The nanobody covered a helical stretch on the surface of 5-carboxymethyl-2-hydroxymuconate isomerase from Burkholderiales, where nonpolar side chains lay among long charged ones. All structures and binding effects described here were computed rather than measured, and could be mistaken.

Target sequence: MPHFILHHSANLNELHVGRCLTAVNAALAASGHFEEIDIKSRAFQAEQFLVGVEARGRAFVAGTLSVLTGRSDDTRREMGAIALKALVSAIAPTSELHIQVSVEVVEIQRETYAKAVIAG

Starting nanobody sequence: QVQLVESGGGLVQAGGSLRLSCAASGFTFRIAAMAWFRRAPGKEREFVAAIGWRDGSTYYADSVKGRFTISRDHAKNTVSLQMNSLRPEDTAVYYCAAQNVYVTLPDFEILYDYWGQGTRVTVSA

A model of the two together, with the target as the first chain:
Amino acid sequence: MPHFILHHSANLNELHVGRCLTAVNAALAASGHFEEIDIKSRAFQAEQFLVGVEARGRAFVAGTLSVLTGRSDDTRREMGAIALKALVSAIAPTSELHIQVSVEVVEIQRETYAKAVIAG
Amino acid sequence: QVQLVESGGGLVQAGGSLRLSCAASGFTFRIAAMAWFRRAPGKEREFVAAIGWRDGSTYYADSVKGRFTISRDHAKNTVSLQMNSLRPEDTAVYYCAAQNVYVTLPDFEILYDYWGQGTRVTVSA
């Protein structure tokens, strides 16, 4: 743990997903809250999407950061803010789209989380 | 590169007022938000107030809400902190800070890319 999942609208032709994941992972690693090698991220494109009721000129980039229970509210707020800043910094500004960027931090129960390492 | 210079600190009696100012220079087009933090003797630096540079949204620490007002002047590239009803607990070095990327939770100092040298505020009983 943690896991970072990025969902984004399909109309972001200039979005560098690899850069986004790299920036988020690097910022989370630098925060001191996680072991670097444990940070796992992935991205999904929403082929069909809508923002509000208007079909044009709107986009989203939505991150979900999953962390184990046992961290304070303040620590989770900080993690979300760090991830969001990194994500926004990796997205090129544009005058053609209104892009909403968000990060949600969710908890996974520590007592039921199972993990193994298969060494190479 | 952004440079921040604070001014307006000094000695004031409890119940009094001070106005701090922070002038930004250099690559100021990169500024998305500005904030004030403070460090009391023997304590860690803590958030005081922030303002979104473009949208004017303001945020305050609970300990200063209702007493302090943050404002911005785009023409002068300054942010100000009006401090009213000052208490001895407000005694600290006050730091101006700026971030390149504005997030809605602006109270963590790790989010700030540029910092001033600080201005001292002493509130006597």
């Amino acid at each position: 743990m943690p896991h970072f999942i990025l969902h984004h609208s399909a109309n972001l032709n200039e979005l560098h997903v690899g850069r986004c994941l790299t920036a988020v992972n690097a910022a989370l690693a630098a925060s001191g809250h996680f072991e670097e090698i444990d940070i796992k991220s992935r991205a999904f494109q929403a082929e069909q999407f809508l923002v509000g009721v208007e079909a044009r000129g709107r986009a989203f980039v939505a991150g979900t950061l999953s962390v184990l229970t046992g961290r304070s509210d303040d620590t989770r707020r900080e993690m979300g803010a760090i991830a969001l800043k990194a994500l926004v910094s990796a997205i090129a500004p544009t005058s053609e789209l209104h892009i909403q960027v968000s990060v949600e931090v969710v908890e996974i129960q520590r007592e039921t989380y199972a993990k193994a390492v298969i060494a190479g | 590169q952004v440079q921040l210079v604070e001014s307006g600190g000094g000695l004031v009696q409890a119940g009094g007022s001070l106005r701090l100012s922070c002038a930004a220079s250099g690559f100021t087009f990169r500024i998305a938000a500005m904030a004030w933090f403070r460090r009391a003797p023997g304590k860690e630096r803590e958030f005081v107030a922030a303002i979104g540079w473009r949208d004017g949204s303001t945020y305050y620490a609970d300990s200063v809400k209702g007493r302090f007002t943050i404002s911005r002047d785009h023409a002068k590239n300054t942010v100000s902190l009006q401090m009213n009803s000052l208490r001895p607990e407000d005694t600290a070095v006050y730091y101006c800070a700026a971030q390149n990327v504005y997030v809605t939770l602006p109270d963590f100092e790790i989010l700030y890319d540029y910092w001033g040298q600080g201005t001292r505020v002493t509130v006597s009983a």

Residues were numbered sequentially along each chain, not by an antibody scheme. The starting binder met the target through its third complementarity-determining loop (CDR3). Binder F108 lay against target R77, E78 and A81; binder I110 and L111 covered target A81, I82 and K85; and binder V101 and V103 together reached target L84, K85, V88 and S89. Salt bridges joined binder D107 to target R77 and binder D113 to target K85. Every substitution was made in the binder, on the best design so far.

The first design carried V103→D + F108→R + L111→G, replacing side chains that together spanned the target helix from R77 to K85. The modeled interface was plausibly far less stable than the starting one. No reliable binding pose emerged. Exchanging three nonpolar side chains for two charges and a glycine probably removed much of the buried surface.

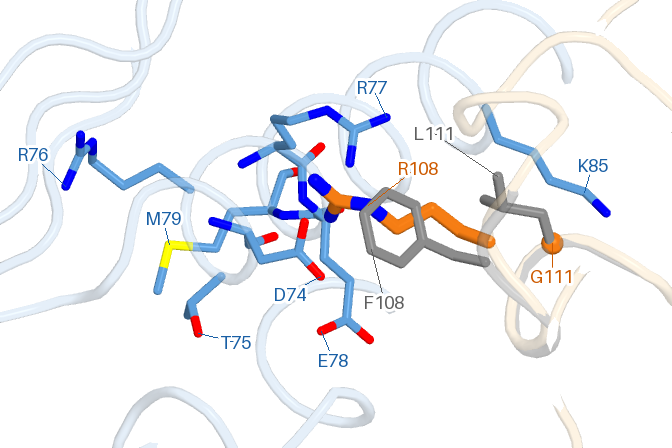
F108→R and L111→G, laid onto the earlier pose near target R77, E78 and K85, with old side chains gray, new ones orange and target residues blue. These views use one predicted model apiece and draw its polar contacts as dashes; some don't hold up in repeat predictions, and the text doesn't count them.

In V103→Q + L105→W + D113→Y, the original valine had rested on target L84 and K85, the leucine had grazed R77 and A81, and the aspartate had paired with K85. The combination was predicted to impair binding severely. The binder could not be placed with confidence; loss of the salt bridge was one possible cause, inseparable from the other changes.

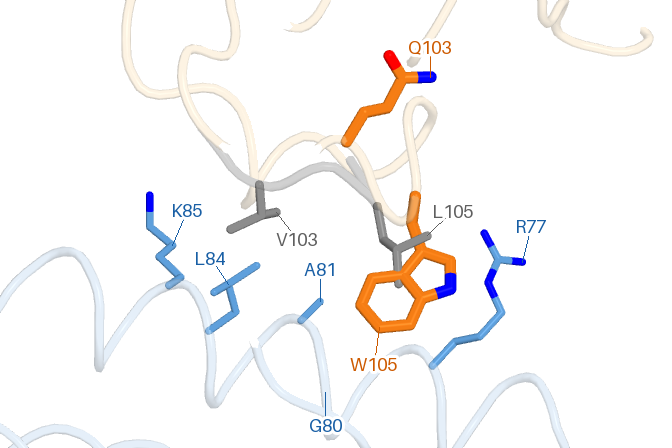
L105→W and V103→Q near target R77, A81, L84 and K85.

V103→E + F108→E replaced the valine beside target L84 and K85 and the ring over target R77, E78 and A81. The pair was expected to weaken binding. The bound arrangement was uncertain, but carboxylates are costly to bury, and one at position 108 might also have been repelled by target E78.

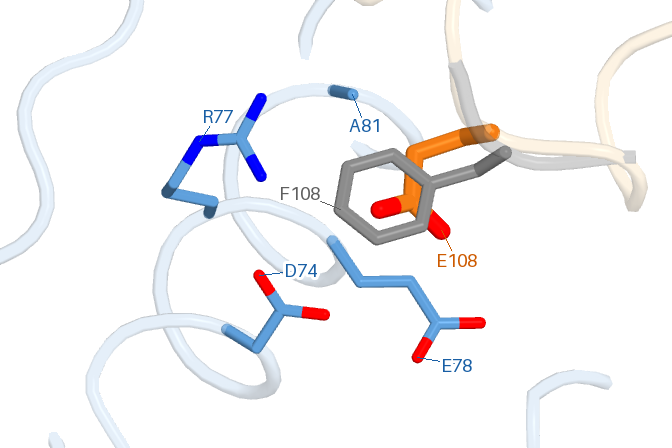
F108→E, laid onto the earlier pose beside target D74, R77, E78 and A81.

V103→M + F108→N + L111→W altered the same two sites along with the leucine that had covered target A81, I82 and K85. Modeling suggested much looser binding than for the starting design, which remained the best so far. No dependable pose was found. Asparagine may have offered too little nonpolar surface, or tryptophan too much bulk.

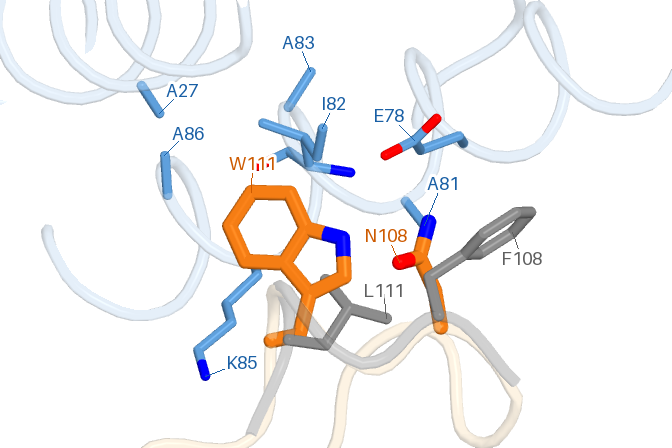
L111→W and F108→N, laid onto the earlier pose near target E78, A81, I82 and K85.

V101→W enlarged a residue that had touched target K85, V88 and S89. The modeled interface was plausibly more stable afterward, and the substitution was carried forward. The tryptophan packed against target V88 and P93, and binder F29 in CDR1 also came into contact with P93. The broad indole ring probably buried more nonpolar surface at this end of the helix than valine could.

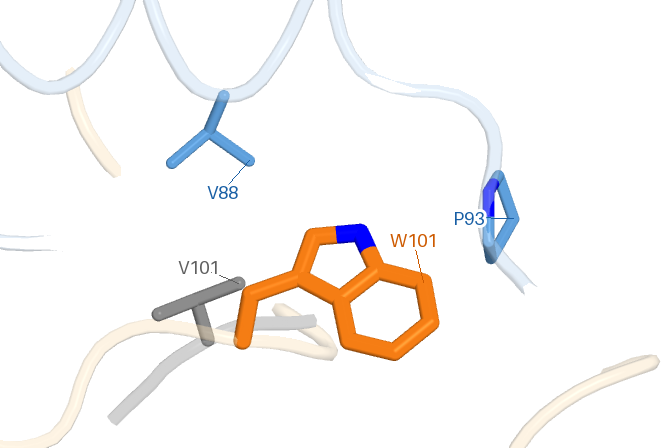
V101→W beside target V88 and P93, with the old binder laid onto the new pose.

Q99→G + L105→Q + L111→F followed. Binder Q99 had made no persistent target contact, whereas L105 now lay against target R77 and A81, and L111 against A81 and K85. These substitutions were predicted to improve binding, and all were retained. Q105 only brushed target R77, while F111 covered A81, L84 and K85. Binder W101 and I110 gained packing against target K85, although the contacts with target P93, and that of binder Y102 with target L84, disappeared. The wider reach of phenylalanine offered one explanation, but this design alone could not assign the credit.

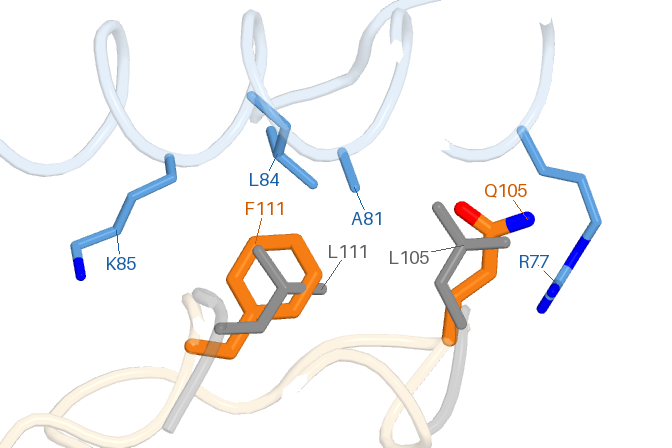
L111→F and L105→Q with target R77, A81, L84 and K85.

D107→N + F108→T + I110→L changed the salt-bridge partner of target R77, the adjacent ring, and an isoleucine that had contacted target A81, I82 and K85, with a backbone hydrogen bond to the last. Binding was expected to weaken greatly. The model gave no trustworthy pose, perhaps because charge pairing and aromatic packing around target R77 were removed together.

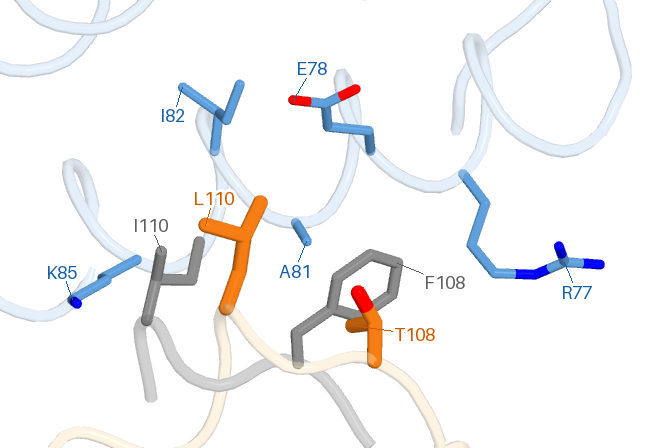
I110→L and F108→T near target R77, E78, A81, I82 and K85.

In Q105→Y + I110→L + F111→L, the glutamine had skimmed target R77, and the other two residues had together covered target A81, I82, L84 and K85. Modeling suggested far looser binding than for the best design so far. The binder's placement was unresolved. Positions 110 and 111 both stayed nonpolar, so side-chain shape may have mattered, although the new tyrosine could also have contributed.

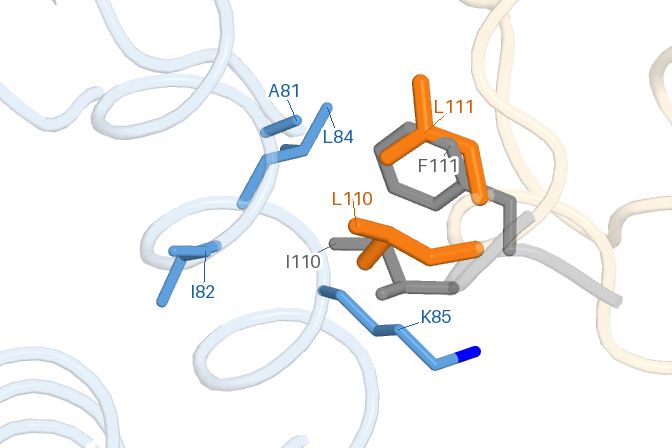
I110→L and F111→L near target A81, I82, L84 and K85.

E109→A removed a CDR3 charge that had no lasting contact with the target. The modeled interface was plausibly as stable as before, and the design was not adopted. Alanine likewise stayed clear of the target, consistent with a side chain that contributed little despite lying between two contact residues.

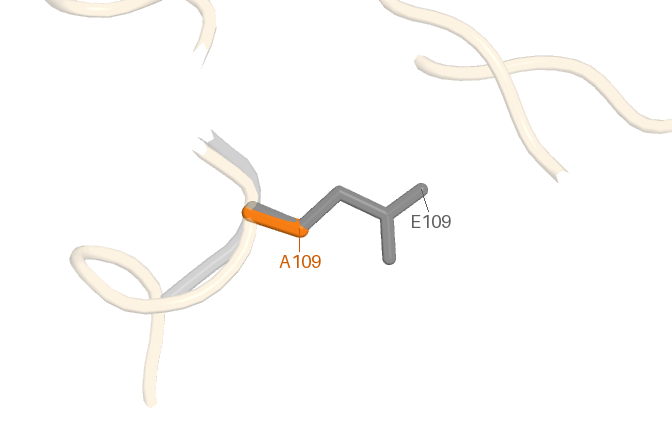
E109→A, with no target residue close enough to be drawn.

F29→S + W101→V + F108→I replaced a CDR1 residue by then out of steady contact, the tryptophan on target K85, V88 and S89, and the phenylalanine on target R77, E78 and A81. The set was predicted to impair binding greatly. V101 kept only target V88, I108 lost target E78, and the backbone hydrogen bond between binder I110 and target K85 was gone. Smaller side chains at both ends of the patch likely seated the loop less well.

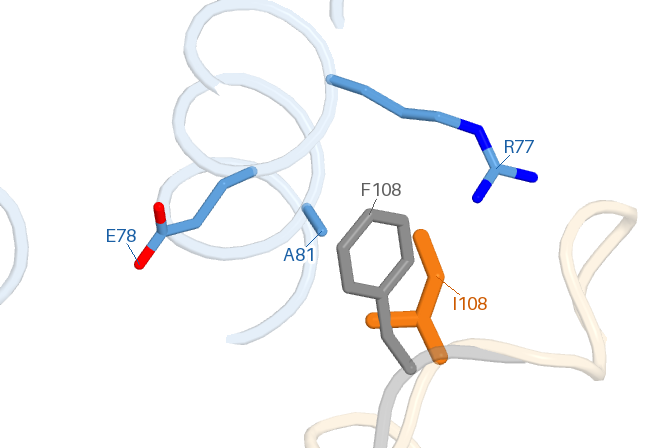
F108→I beside target R77, E78 and A81.

G52→N + D55→G altered two CDR2 residues, neither in regular contact with the target. The pair was expected to leave binding essentially as it was, and was not kept. Neither new residue engaged the target, in keeping with an interface built from CDR3.

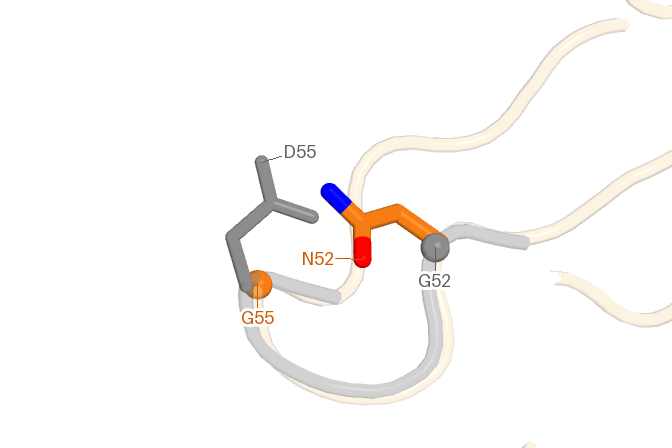
G52→N and D55→G, with no target residue within drawing range.

Y102→W + E109→A involved two CDR3 residues that also lacked persistent target contacts. The modeled complex suggested tighter binding, and this became the best design so far. Neither replacement made a steady contact, so the contacts did not explain the gain. Because E109→A alone had appeared neutral, the tryptophan was the likelier contributor, by itself or together with the alanine.

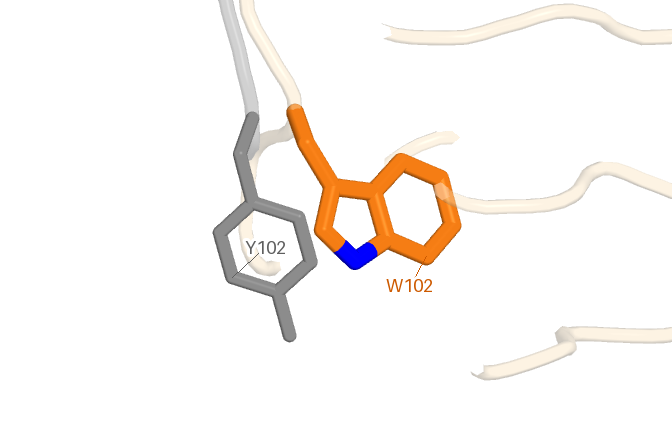
Y102→W, with no target residue near enough to be shown.

F108→I alone replaced the ring lying across target R77, E78 and A81. The modeled interface was plausibly less stable. Isoleucine retained target R77 and A81 but no longer reached E78. Arginine and glutamate have nonpolar stems beneath their charged tips, and a flat ring probably covered these better than a shorter, branched side chain.

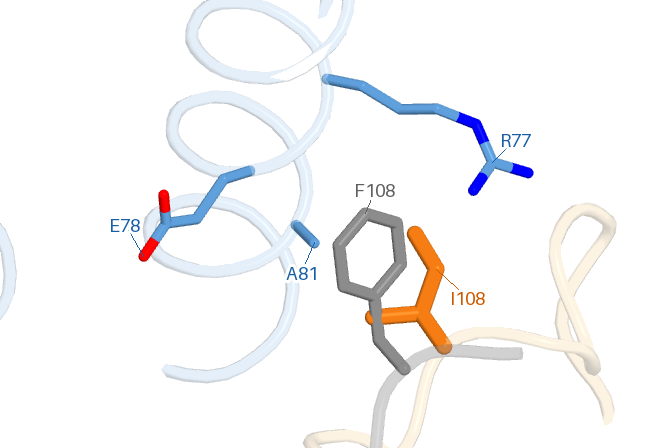
F108→I with target R77, E78 and A81.

F111→L restored the starting residue where phenylalanine had touched target A81, L84 and K85. This was predicted to impair binding severely. No reliable pose remained, which suggested that the ring helped anchor the loop on the middle of the helix. Leucine had supported a pose in earlier designs, so the size of the penalty may have depended on the substitutions made since.

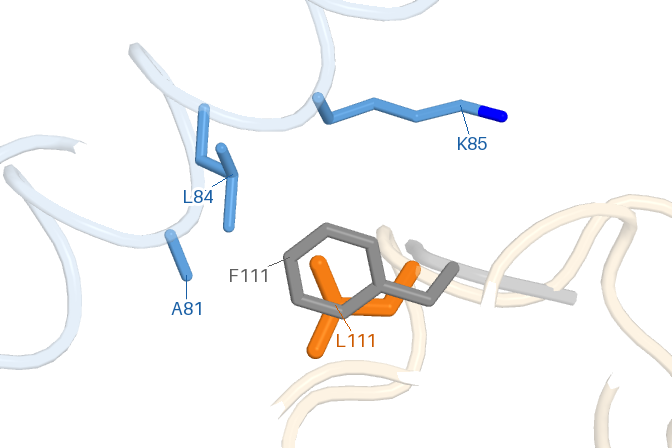
F111→L near target A81, L84 and K85.

W101→Y + Q105→F + F111→L made that same reversion while replacing the tryptophan on target K85, V88 and S89 and the glutamine that now rested on target R77. The combination was expected to weaken binding sharply. Y101 held only target V88, L111 only A81, and F105 scarcely met R77. Binder V103 gained contact with target L84, but binder I110 lost target I82 and K85, including the hydrogen bond. The smaller residues at 101 and 111 may have left the loop poorly supported around target K85.

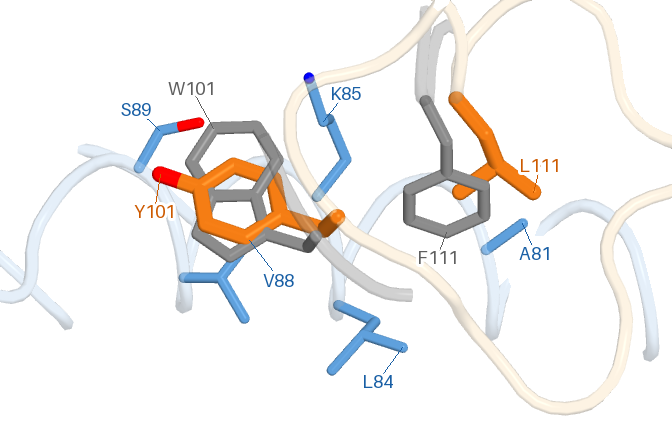
W101→Y and F111→L with target A81, L84, K85, V88 and S89.

V103→W + Q105→D replaced a valine in marginal contact with target L84 and the glutamine against target R77. The modeled complex suggested much looser binding. W103 spread over target L84, K85 and V88, whereas D105 made no stable contact. Binder W101 and I110 lost their packing against target K85, and binder F111 lost target L84. The added indole may have displaced its neighbors, though its effect could not be separated from that of the aspartate.

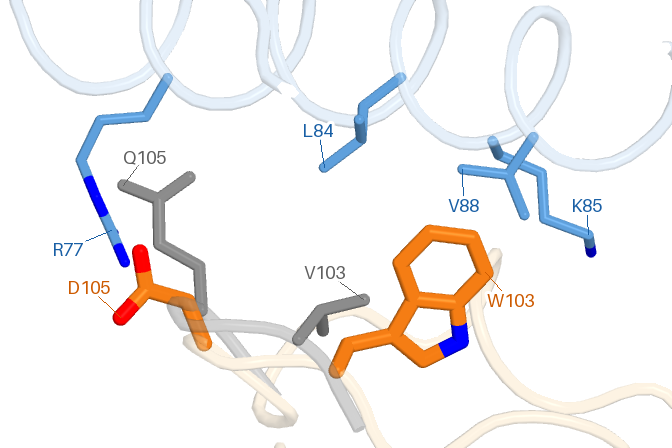
V103→W and Q105→D with target R77, L84, K85 and V88.

W101→M + Q105→D exchanged the indole on target K85, V88 and S89 and, again, the glutamine on target R77. The modeled interface was plausibly far less stable. D105 formed a salt bridge with target R77, but M101 kept only K85 and V88, and binder I110 lost its backbone hydrogen bond to target K85. A further acidic partner for R77 apparently did not offset these losses, and flexible methionine may have been a poor substitute for a rigid ring.

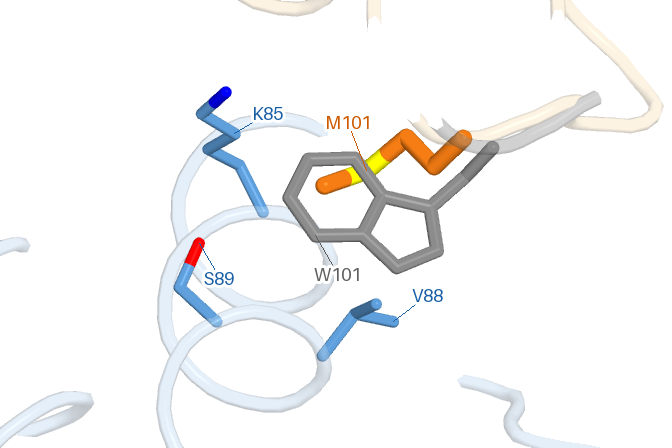
W101→M beside target K85, V88 and S89.

The best design overall carried Q99→G + V101→W + Y102→W + L105→Q + E109→A + L111→F. It was predicted to bind far better than the starting nanobody, with a confidently modeled interface.

Final nanobody sequence: QVQLVESGGGLVQAGGSLRLSCAASGFTFRIAAMAWFRRAPGKEREFVAAIGWRDGSTYYADSVKGRFTISRDHAKNTVSLQMNSLRPEDTAVYYCAAGNWWVTQPDFAIFYDYWGQGTRVTVSA

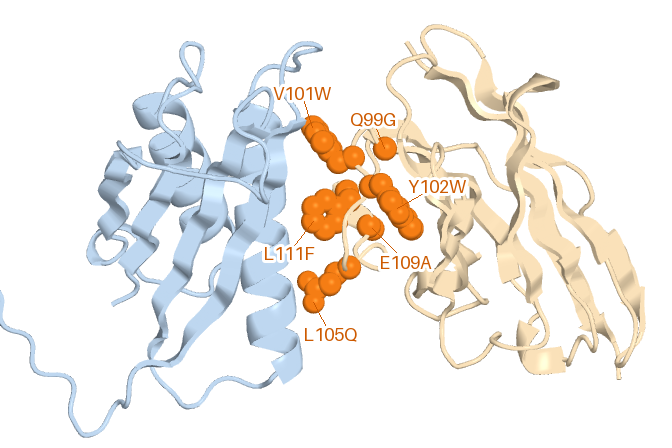
The final complex, with the target pale blue, the binder pale orange and side chains that differ from the start as orange spheres.

The predictions favored a CDR3 that laid aromatic side chains along the target helix: F108 over target R77, E78 and A81, F111 over target A81, L84 and K85, and W101 over target K85, V88 and S89. At each position, a single substitution favored the ring over a smaller aliphatic residue. Binder I110 added packing on target A81, I82 and K85 and a backbone hydrogen bond to K85, while binder D107 and D113 paired with target R77 and K85; these three were changed only in combination, so their individual importance was less certain. Neutral Q105 lay against target R77, and W102 appeared helpful without steady contact.

The predictions disfavored shrinking the three anchoring rings, as well as combinations that placed polar or charged residues at 108, aspartate at 105, or bulky or polar residues at 103. New contacts, even a salt bridge, brought no predicted benefit in designs that disturbed the packing or hydrogen bond at target K85.